# Antibody Fv variants against FrhD

Target, coenzyme F420 hydrogenase subunit delta (FrhD) from Methanocaldococcus jannaschii (residues unprefixed): MNETMKAEIESQDDELFDLTPSYLKKEIMVLACGNILFADDGFSVHVIEKLNKILTDKEKQKIALVDAGAGAPQQVLTLIDENSKTKKIIVVDVIDWGIKPGEIKIIEKDELPNPKYHRLDSHDWPLAPLLREVAEKYNIEVKVVGCQAKYISEPDVYIGLSEEVEKAVDKAVEIILRELRGD

Starting Fv (heavy and light residues prefixed H: and L:, numbered sequentially along each chain): VH: QVQLVQSGAEVKKPGASVKVSCKASGYTFTYYWMHWVRQAPGQGLEWMGDINPESGFTAYAEKFQGRVTMTRDTSISTAYMELSRLRSDDTAVYYCARGKYRLWSGIFDYWGQGTTVTVSS VL: DIQMTQSPSFLSASVGDRVTITCRASQGISSYLAWYQQKPEKAPKRLIYAASSLQSGVPSRFSGSGSGTEFTLTISSLQPEDFATYYCQQWLTYPYTFGQGTKLEIK

Here is the predicted structure of the unmutated complex.
Amino acid sequence: MNETMKAEIESQDDELFDLTPSYLKKEIMVLACGNILFADDGFSVHVIEKLNKILTDKEKQKIALVDAGAGAPQQVLTLIDENSKTKKIIVVDVIDWGIKPGEIKIIEKDELPNPKYHRLDSHDWPLAPLLREVAEKYNIEVKVVGCQAKYISEPDVYIGLSEEVEKAVDKAVEIILRELRGD
Amino acid sequence: QVQLVQSGAEVKKPGASVKVSCKASGYTFTYYWMHWVRQAPGQGLEWMGDINPESGFTAYAEKFQGRVTMTRDTSISTAYMELSRLRSDDTAVYYCARGKYRLWSGIFDYWGQGTTVTVSS
Amino acid sequence: DIQMTQSPSFLSASVGDRVTITCRASQGISSYLAWYQQKPEKAPKRLIYAASSLQSGVPSRFSGSGSGTEFTLTISSLQPEDFATYYCQQWLTYPYTFGQGTKLEIK
């Protein structure tokens, strides 16, 4: 896939979900990770597209829906500082956990890798230990909503989810809505 | 299909250096971390370090800090591991291994075939 | 560093036997543990990750259990192709570390 096609798609998607100037001013961040161009790797983008349609304007005043799939999710997290309003981060991604395709695994902050065995530059870390580092430093509540992928088409472009992962979108939305609305 | 193809066997004298290559195919090279793991004859597996192919950032196990250099060439999807000031106890099979991207990198889903490095006088 | 200790280091067993290999971490690693099988002159092959999740294509006679500091790999009915060396590996944090291995030989 050439750089021009990736840049065009990224710009278009970013504009649809891009609340970047305001996302640090909202208490809750739903961070979508993955690339919509690569089949099931687009799971999280579908999740936040549905959340965007379901959440009320009042709820969106407190909840930022952030699509980092074409960008760098580490860069989104490293912009958080002591002045940010963020109190909770929900990361949405596909996982390779060896469970049934479409099955959702919830990973809590204390189940994330401990960053104390760390690398020198936080933006180069894998996302999970970085997420824990940011959460502990700024006392942020964290949850990862991971969906077992069936098929990731990378490097070939294929837009669309497998049947199992598509069904998991509704399950993930339900889980996230309960988290956002306090059950 | 994901493949990691390593350079061929090397015989070196103590004090020399060796540079092992690992050519990746079947995936976007910069999307996944590359790790290096070695195995001395009759011994277990030992993690040496890794590299983020996107940025070139590396982390090395303390045992190898100062002797190992990991690099990559993104234009040919190839990772390199160079070990200097070789000793006889560096005789081992050296593997490259692909780590998971994004959430975790320390679990290795694909391995190269291994490169035997023999260090002898 | 998190030290991984396997037991036993060597095991002799017959086809059809139930085999159990244990792995102990020097500190808690939650479920960030993988099991690998390695046959002579081959690269390791992942059998199990996240302590208990079977890799696709791995026979159901293999199972993993445990969390925290103590983990077990079980082969319920040993087959001829299962004679190999088995390694556990923690993938929680740097440096990533392996157990010393368990060599499983035919009795």
């Amino acid at each position: 896939m050439n750089e021009t096609m990736k840049a065009e798609i990224e710009s278009q998607d970013d504009e649809l979900f891009d609340l970047t100037p305001s996302y640090l001013k909202k208490e809750i961040m739903v961070l979508a990770c993955g690339n919509i161009l690569f089949a099931d790797d687009g799971f999280s983008v579908h999740v936040i597209e549905k959340l965007n349609k379901i959440l009320t304007d009042k709820e969106k005043q407190k909840i930022a829906l952030v699509d980092a799939g074409a960008g760098a999710p580490q860069q989104v997290l490293t912009l958080i500082d002591e002045n940010s309003k963020t109190k909770k981060i929900i990361v949405v991604d596909v996982i390779d956990w060896g469970i049934k395709p479409g099955e959702i695994k919830i990973i809590e902050k204390d189940e994330l890798p401990n960053p104390k065995y760390h690398r020198l530059d936080s933006h180069d870390w894998p996302l999970a230990p970085l997420l824990r580092e940011v959460a502990e430093k700024y006392n942020i509540e964290v949850k990862v909503v991971g969906c077992q992928a069936k098929y990731i088409s990378e490097p070939d472009v294929y837009i669309g989810l497998s049947e199992e992962v598509e069904k998991a979108v509704d399950k993930a939305v339900e889980i996230i809505l309960r988290e956002l609305r306090g059950d | 299909q994901v493949q990691l193809v390593q350079s061929g066997a090397e015989v070196k004298k103590p004090g020399a250096s060796v540079k092992v290559s690992c050519k990746a195919s079947g995936y976007t090279f910069t999307y996944y971390w590359m790790h290096w793991v070695r195995q001395a004859p009759g011994q277990g597996l030992e993690w040496m370090g890794d590299i983020n192919p996107e940025s070139g950032f590396t982390a090395y196990a303390e045992k190898f800090q100062g002797r190992v250099t990991m690099t990559r060439d993104t234009s040919i999807s190839t990772a390199y591991m160079e070990l200097s000031r070789l000793r006889s106890d560096d005789t081992a099979v050296y593997y490259c291994a692909r780590g998971k991207y994004r959430l975790w990198s320390g679990i290795f889903d694909y391995w190269g075939q291994g490169t035997t490095v023999t260090v002898s006088s | 560093d998190i030290q991984m200790t396997q037991s036993p280091s060597f095991l002799s067993a017959s086809v059809g036997d139930r085999v159990t290999i244990t792995c102990r971490a020097s500190q808690g690693i939650s479920s960030y543990l993988a099991w690998y099988q390695q046959k002579p002159e081959k690269a390791p092959k992942r059998l199990i990750y996240a302590a208990s999740s079977l890799q696709s294509g791995v026979p159901s006679r293999f199972s993993g259990s445990g969390s925290g500091t103590e983990f077990t790999l079980t082969i319920s009915s040993l087959q001829p192709e299962d004679f190999a060396t088995y390694y556990c590996q923690q993938w929680l944090t740097y440096p990533y570390t392996f157990g010393q291995g368990t060599k499983l030989e035919i009795k």

All structures and outcomes below were predicted computationally rather than measured.

## 1. H:F57N and L:S53M

Together, H:F57N and L:S53M were predicted to weaken binding severely. In the starting Fv, H:F57 rested against D124, while L:S53 hydrogen-bonded to the W97 backbone and lay against G98. The variant could not be placed reliably, so its contacts offered no explanation. The starting Fv remained the parent sequence.

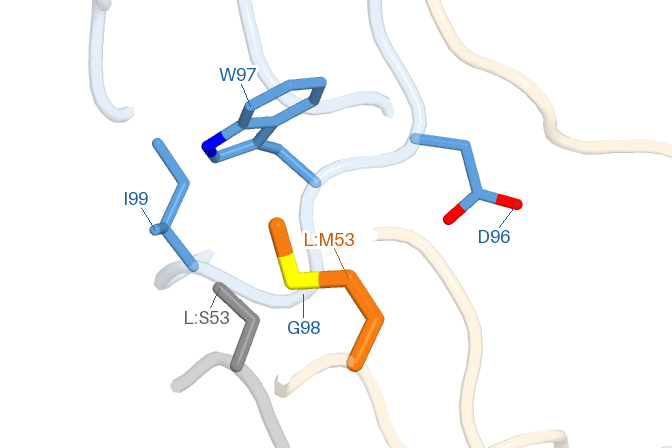
L:S53M is shown near W97 and G98, with the old side chain gray, the new one orange and target residues blue. Throughout, dashed lines are the polar contacts of just the one model drawn; only those that persist from model to model count as bonds in the text.

## 2. H:Y27K and H:A59K

Predicted affinity was essentially unchanged by H:Y27K with H:A59K. Replacing residues with little target contact, H:K27 met P155 and formed a salt bridge with D156, and H:K59 reached W125. However, H:T28 lost its hydrogen bonds to E154, possibly offsetting these gains. Neither swap was kept.

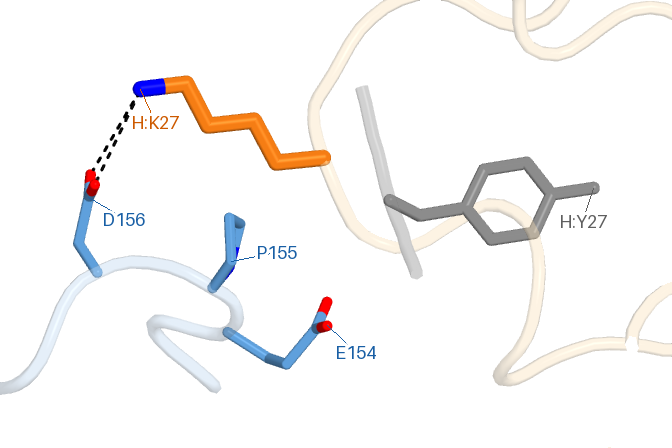
H:Y27K is shown with target E154, P155 and D156.

## 3. H:T28Y and H:F57S

Combining H:T28Y and H:F57S gave a comparable predicted binder, which was not retained. H:Y28 preserved the backbone hydrogen bond to E154 but lost the one from the threonine side chain. H:S57 added hydrogen bonds to R119 and D124, suggesting that polar contacts could substitute for the phenyl ring.

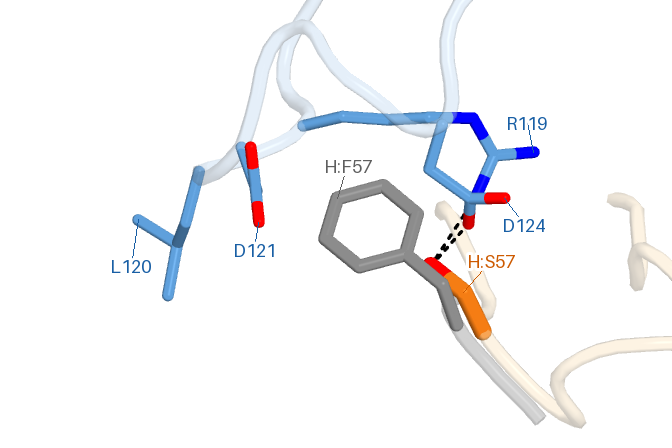
H:F57S appears beside target R119 and D124.

## 4. H:F57G and H:K100Y

Predicted affinity increased with H:F57G and H:K100Y, and this variant became the parent sequence. Glycine gave up most of the contact with D124, while H:N52 gained a hydrogen bond to the H123 backbone. H:Y100 sacrificed the lysine's salt bridge to D96 but lay against both I95 and D96. Broader aromatic packing may have outweighed the charge pair, although neither swap was tested alone.

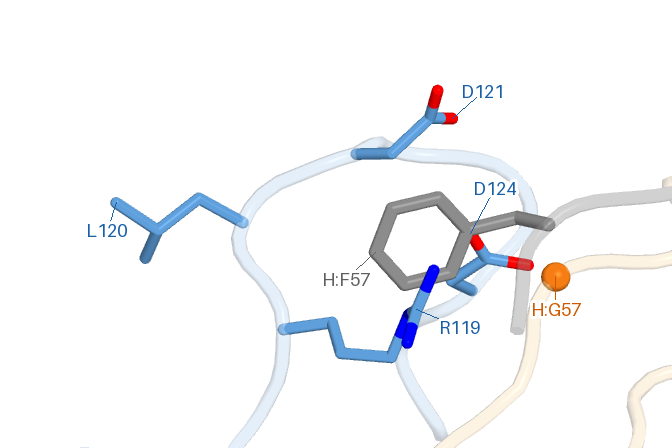
H:F57G is drawn with target R119, L120 and D124.

## 5. H:R102Y

The single swap H:R102Y produced a far poorer predicted binder and was discarded. The arginine had formed salt bridges with D41 and D93, contacted C33 and shared a backbone hydrogen bond with L127. No dependable complex emerged with tyrosine, plausibly because a neutral ring could not balance the two carboxylates.

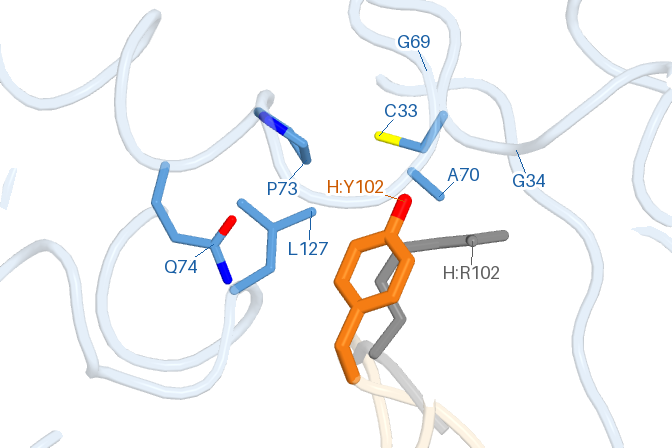
H:R102Y is shown among target C33, G34, A70 and L127.

## 6. H:I107Y

H:I107Y was predicted to strengthen binding and entered the parent sequence. The isoleucine in CDR-H3 had made no consistent target contact, whereas tyrosine hydrogen-bonded to the D96 backbone. Its longer reach and hydroxyl probably explained the benefit. L:Y49 and L:S53 also gained hydrogen bonds to that loop, although H:W104 lost contact with P113 and A128.

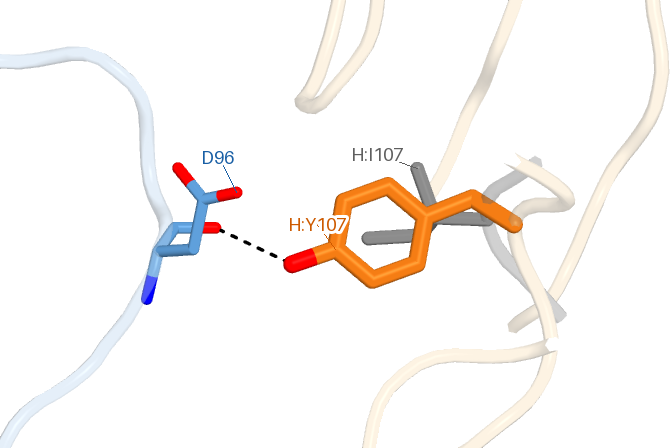
H:I107Y appears next to target D96.

## 7. H:R102D and L:P95Y

With H:R102D and L:P95Y, predicted affinity decreased sharply, and both were dropped. No binding mode was resolved with confidence. L:P95 had lacked any stable target contact, while H:R102 had paired with D41 and D93. Placing a negative charge at that acidic site was the likelier cause, though losing the proline could also have altered CDR-L3.

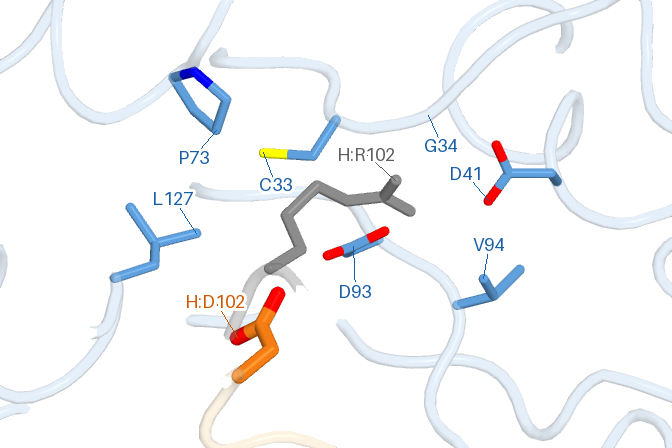
H:R102D is shown with target D41, D93 and L127.

## 8. H:A59T and H:R102I

The variant carrying H:A59T and H:R102I was a much poorer predicted binder and was set aside. Its placement on the target was uncertain. H:A59 had no persistent contacts to lose, so the result probably reflected isoleucine's inability to replace the arginine's salt bridges.

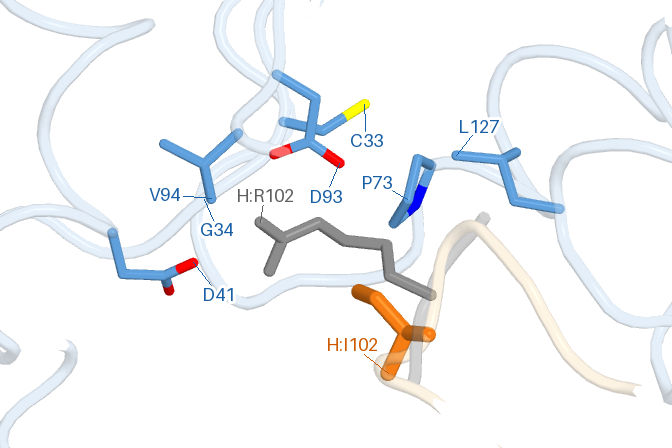
H:R102I is drawn among target C33, D41 and D93.

## 9. H:A59S

H:A59S left predicted affinity about level and was not carried forward. Where alanine had made no lasting contact, serine only grazed Y117. Hydrogen bonds appeared elsewhere, from H:N52 to H123 and from H:Y60 to H118, without an evident benefit.

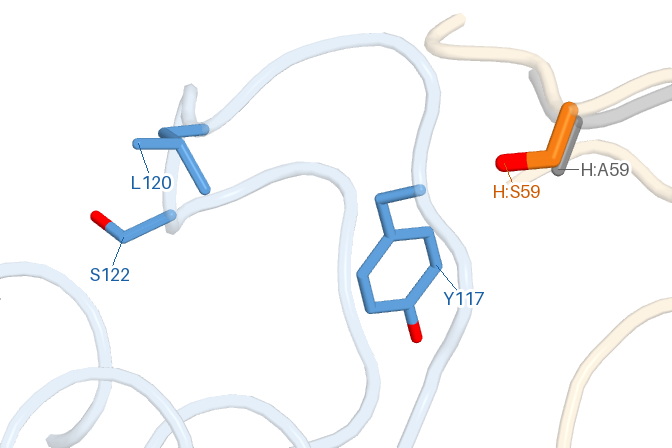
H:A59S appears with target Y117, L120 and S122.

## 10. H:A59N and L:L92I

Pairing H:A59N with L:L92I yielded a better predicted binder, which became the parent sequence. Unlike alanine, H:N59 hydrogen-bonded to the D124 backbone. L:L92 had only skimmed the target, whereas L:I92 sat against P113 and formed a main-chain hydrogen bond with N114. H:Y31 also gained a hydrogen bond to D41. Either swap, or both, may have helped by engaging exposed loop backbone.

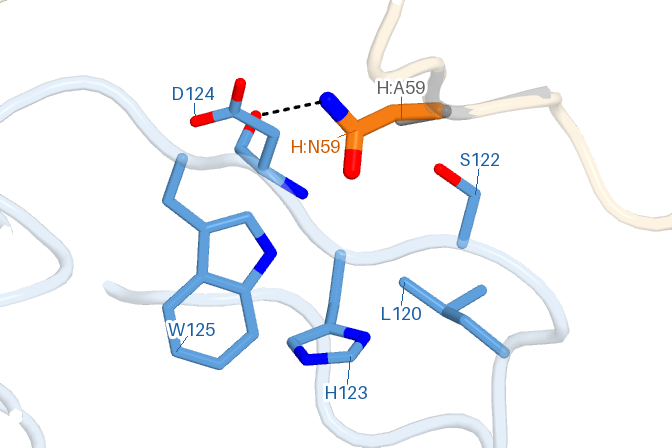
H:A59N is shown beside target H123, D124 and W125.

## 11. H:N59A and L:S53Y

H:N59A with L:S53Y was predicted to weaken binding greatly, so the parent sequence stood. The swaps removed hydrogen bonds to the backbones of D124 and W97, respectively, and H:Y31 lost its bond to D41. L:Y53 contacted W97 and I99 and hydrogen-bonded to K105, but this apparently did not compensate.

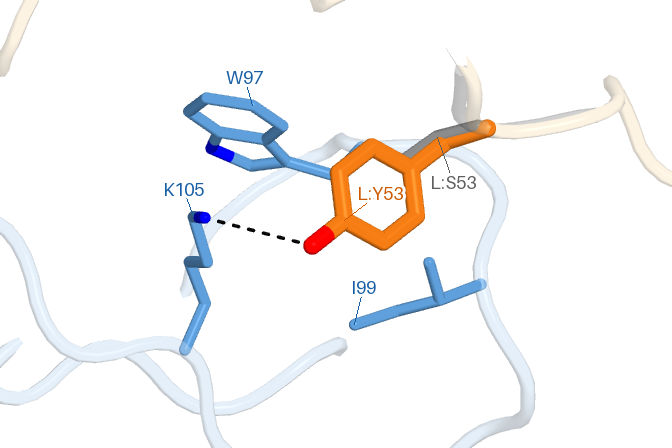
L:S53Y is shown near target W97, I99 and K105, with the old binder overlaid on the new pose.

## 12. H:N59F and L:S31Y

Predicted affinity decreased substantially after H:N59F and L:S31Y, and neither was adopted. H:F59 exchanged the D124 backbone hydrogen bond for contact with Y117. L:Y31 pressed against W97, which serine had only brushed, while neighboring L:Y32 lost its own W97 contact. The added rings may have cost more in existing interactions than they supplied.

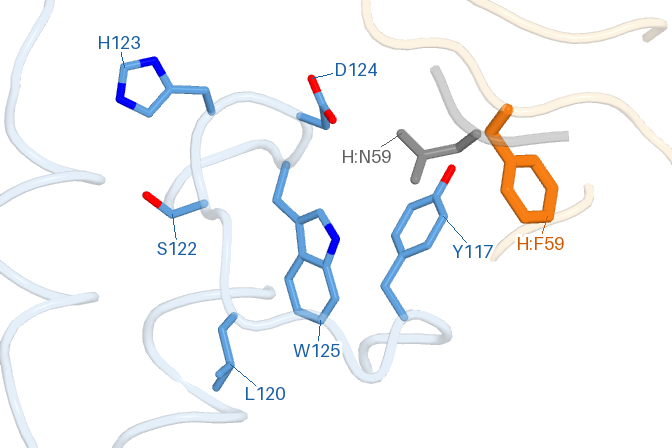
H:N59F is drawn with target Y117, D124 and W125.

## 13. L:S31W and L:Y32D

A far poorer predicted binder resulted from L:S31W and L:Y32D, leaving the parent sequence unchanged. L:Y32 had contacted W97 and P113 and hydrogen-bonded to the E111 backbone, whereas aspartate scarcely reached the target. L:W31 met E111, but the binding pose shifted. Losing the tyrosine, and placing an acid near E111, may have contributed.

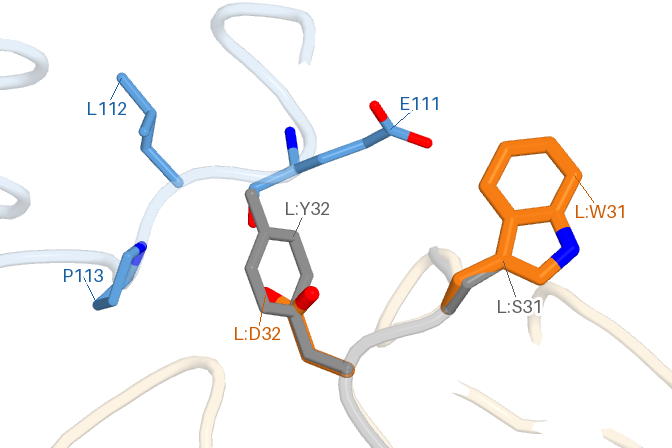
L:Y32D and L:S31W are shown near target E111, L112 and P113, with the old binder overlaid on the new pose.

## 14. H:R102Y

Applied to the current parent sequence, H:R102Y was predicted to weaken binding drastically and was rejected. Tyrosine contacted G34 and A70 and hydrogen-bonded to D41, but the salt bridges and the L127 backbone bond disappeared. Bulk and a neutral hydrogen bond appeared insufficient to replace the charge.

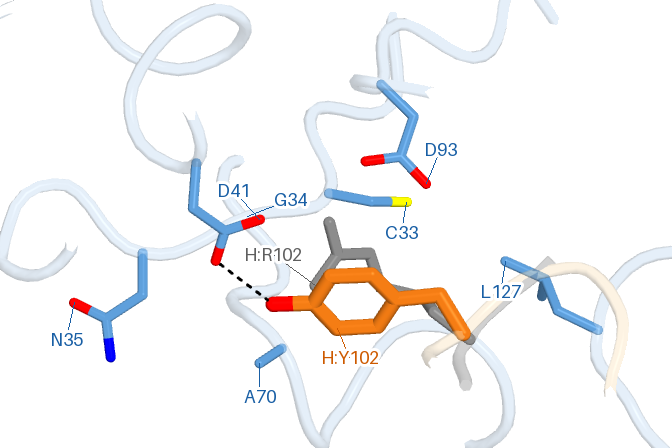
H:R102Y appears among target G34, D41, A70 and D93.

## Final design and target preferences

Variant 10 ranked highest and was a far better predicted binder than the starting Fv. It carried H:F57G, H:A59N, H:K100Y, H:I107Y and L:L92I.

Final sequence: VH: QVQLVQSGAEVKKPGASVKVSCKASGYTFTYYWMHWVRQAPGQGLEWMGDINPESGGTNYAEKFQGRVTMTRDTSISTAYMELSRLRSDDTAVYYCARGYYRLWSGYFDYWGQGTTVTVSS VL: DIQMTQSPSFLSASVGDRVTITCRASQGISSYLAWYQQKPEKAPKRLIYAASSLQSGVPSRFSGSGSGTEFTLTISSLQPEDFATYYCQQWITYPYTFGQGTKLEIK

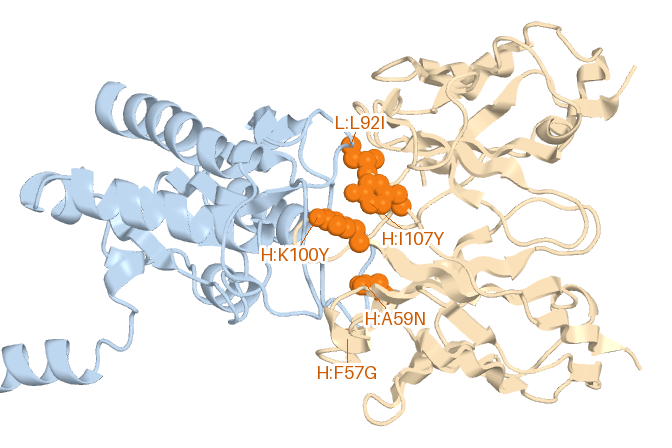
The final complex is shown with the target pale blue, the binder pale orange and changed side chains as orange spheres.

The predictions favored an interface centered on CDR-H3, with H:R102 pairing with D41 and D93, and hydrophobic H:L103 and H:W104 covering L127, A128, I95 and W97. Tyrosine suited the D96–G98 loop, as seen at H:Y100, H:Y107 and L:Y49, although only the benefit of H:Y107 was isolated.

Around this center, the preferred design engaged target backbone through the polar side chains of H:N59, L:S53 and L:Y32 and the main chain of L:I92. The ring of H:F57 was dispensable.

The predictions argued most clearly against replacing H:R102. With less certainty, because the swaps were paired, they also disfavored enlarging L:S53, placing aromatics at L:S31, making H:N59 nonpolar or exchanging L:Y32 for an acid.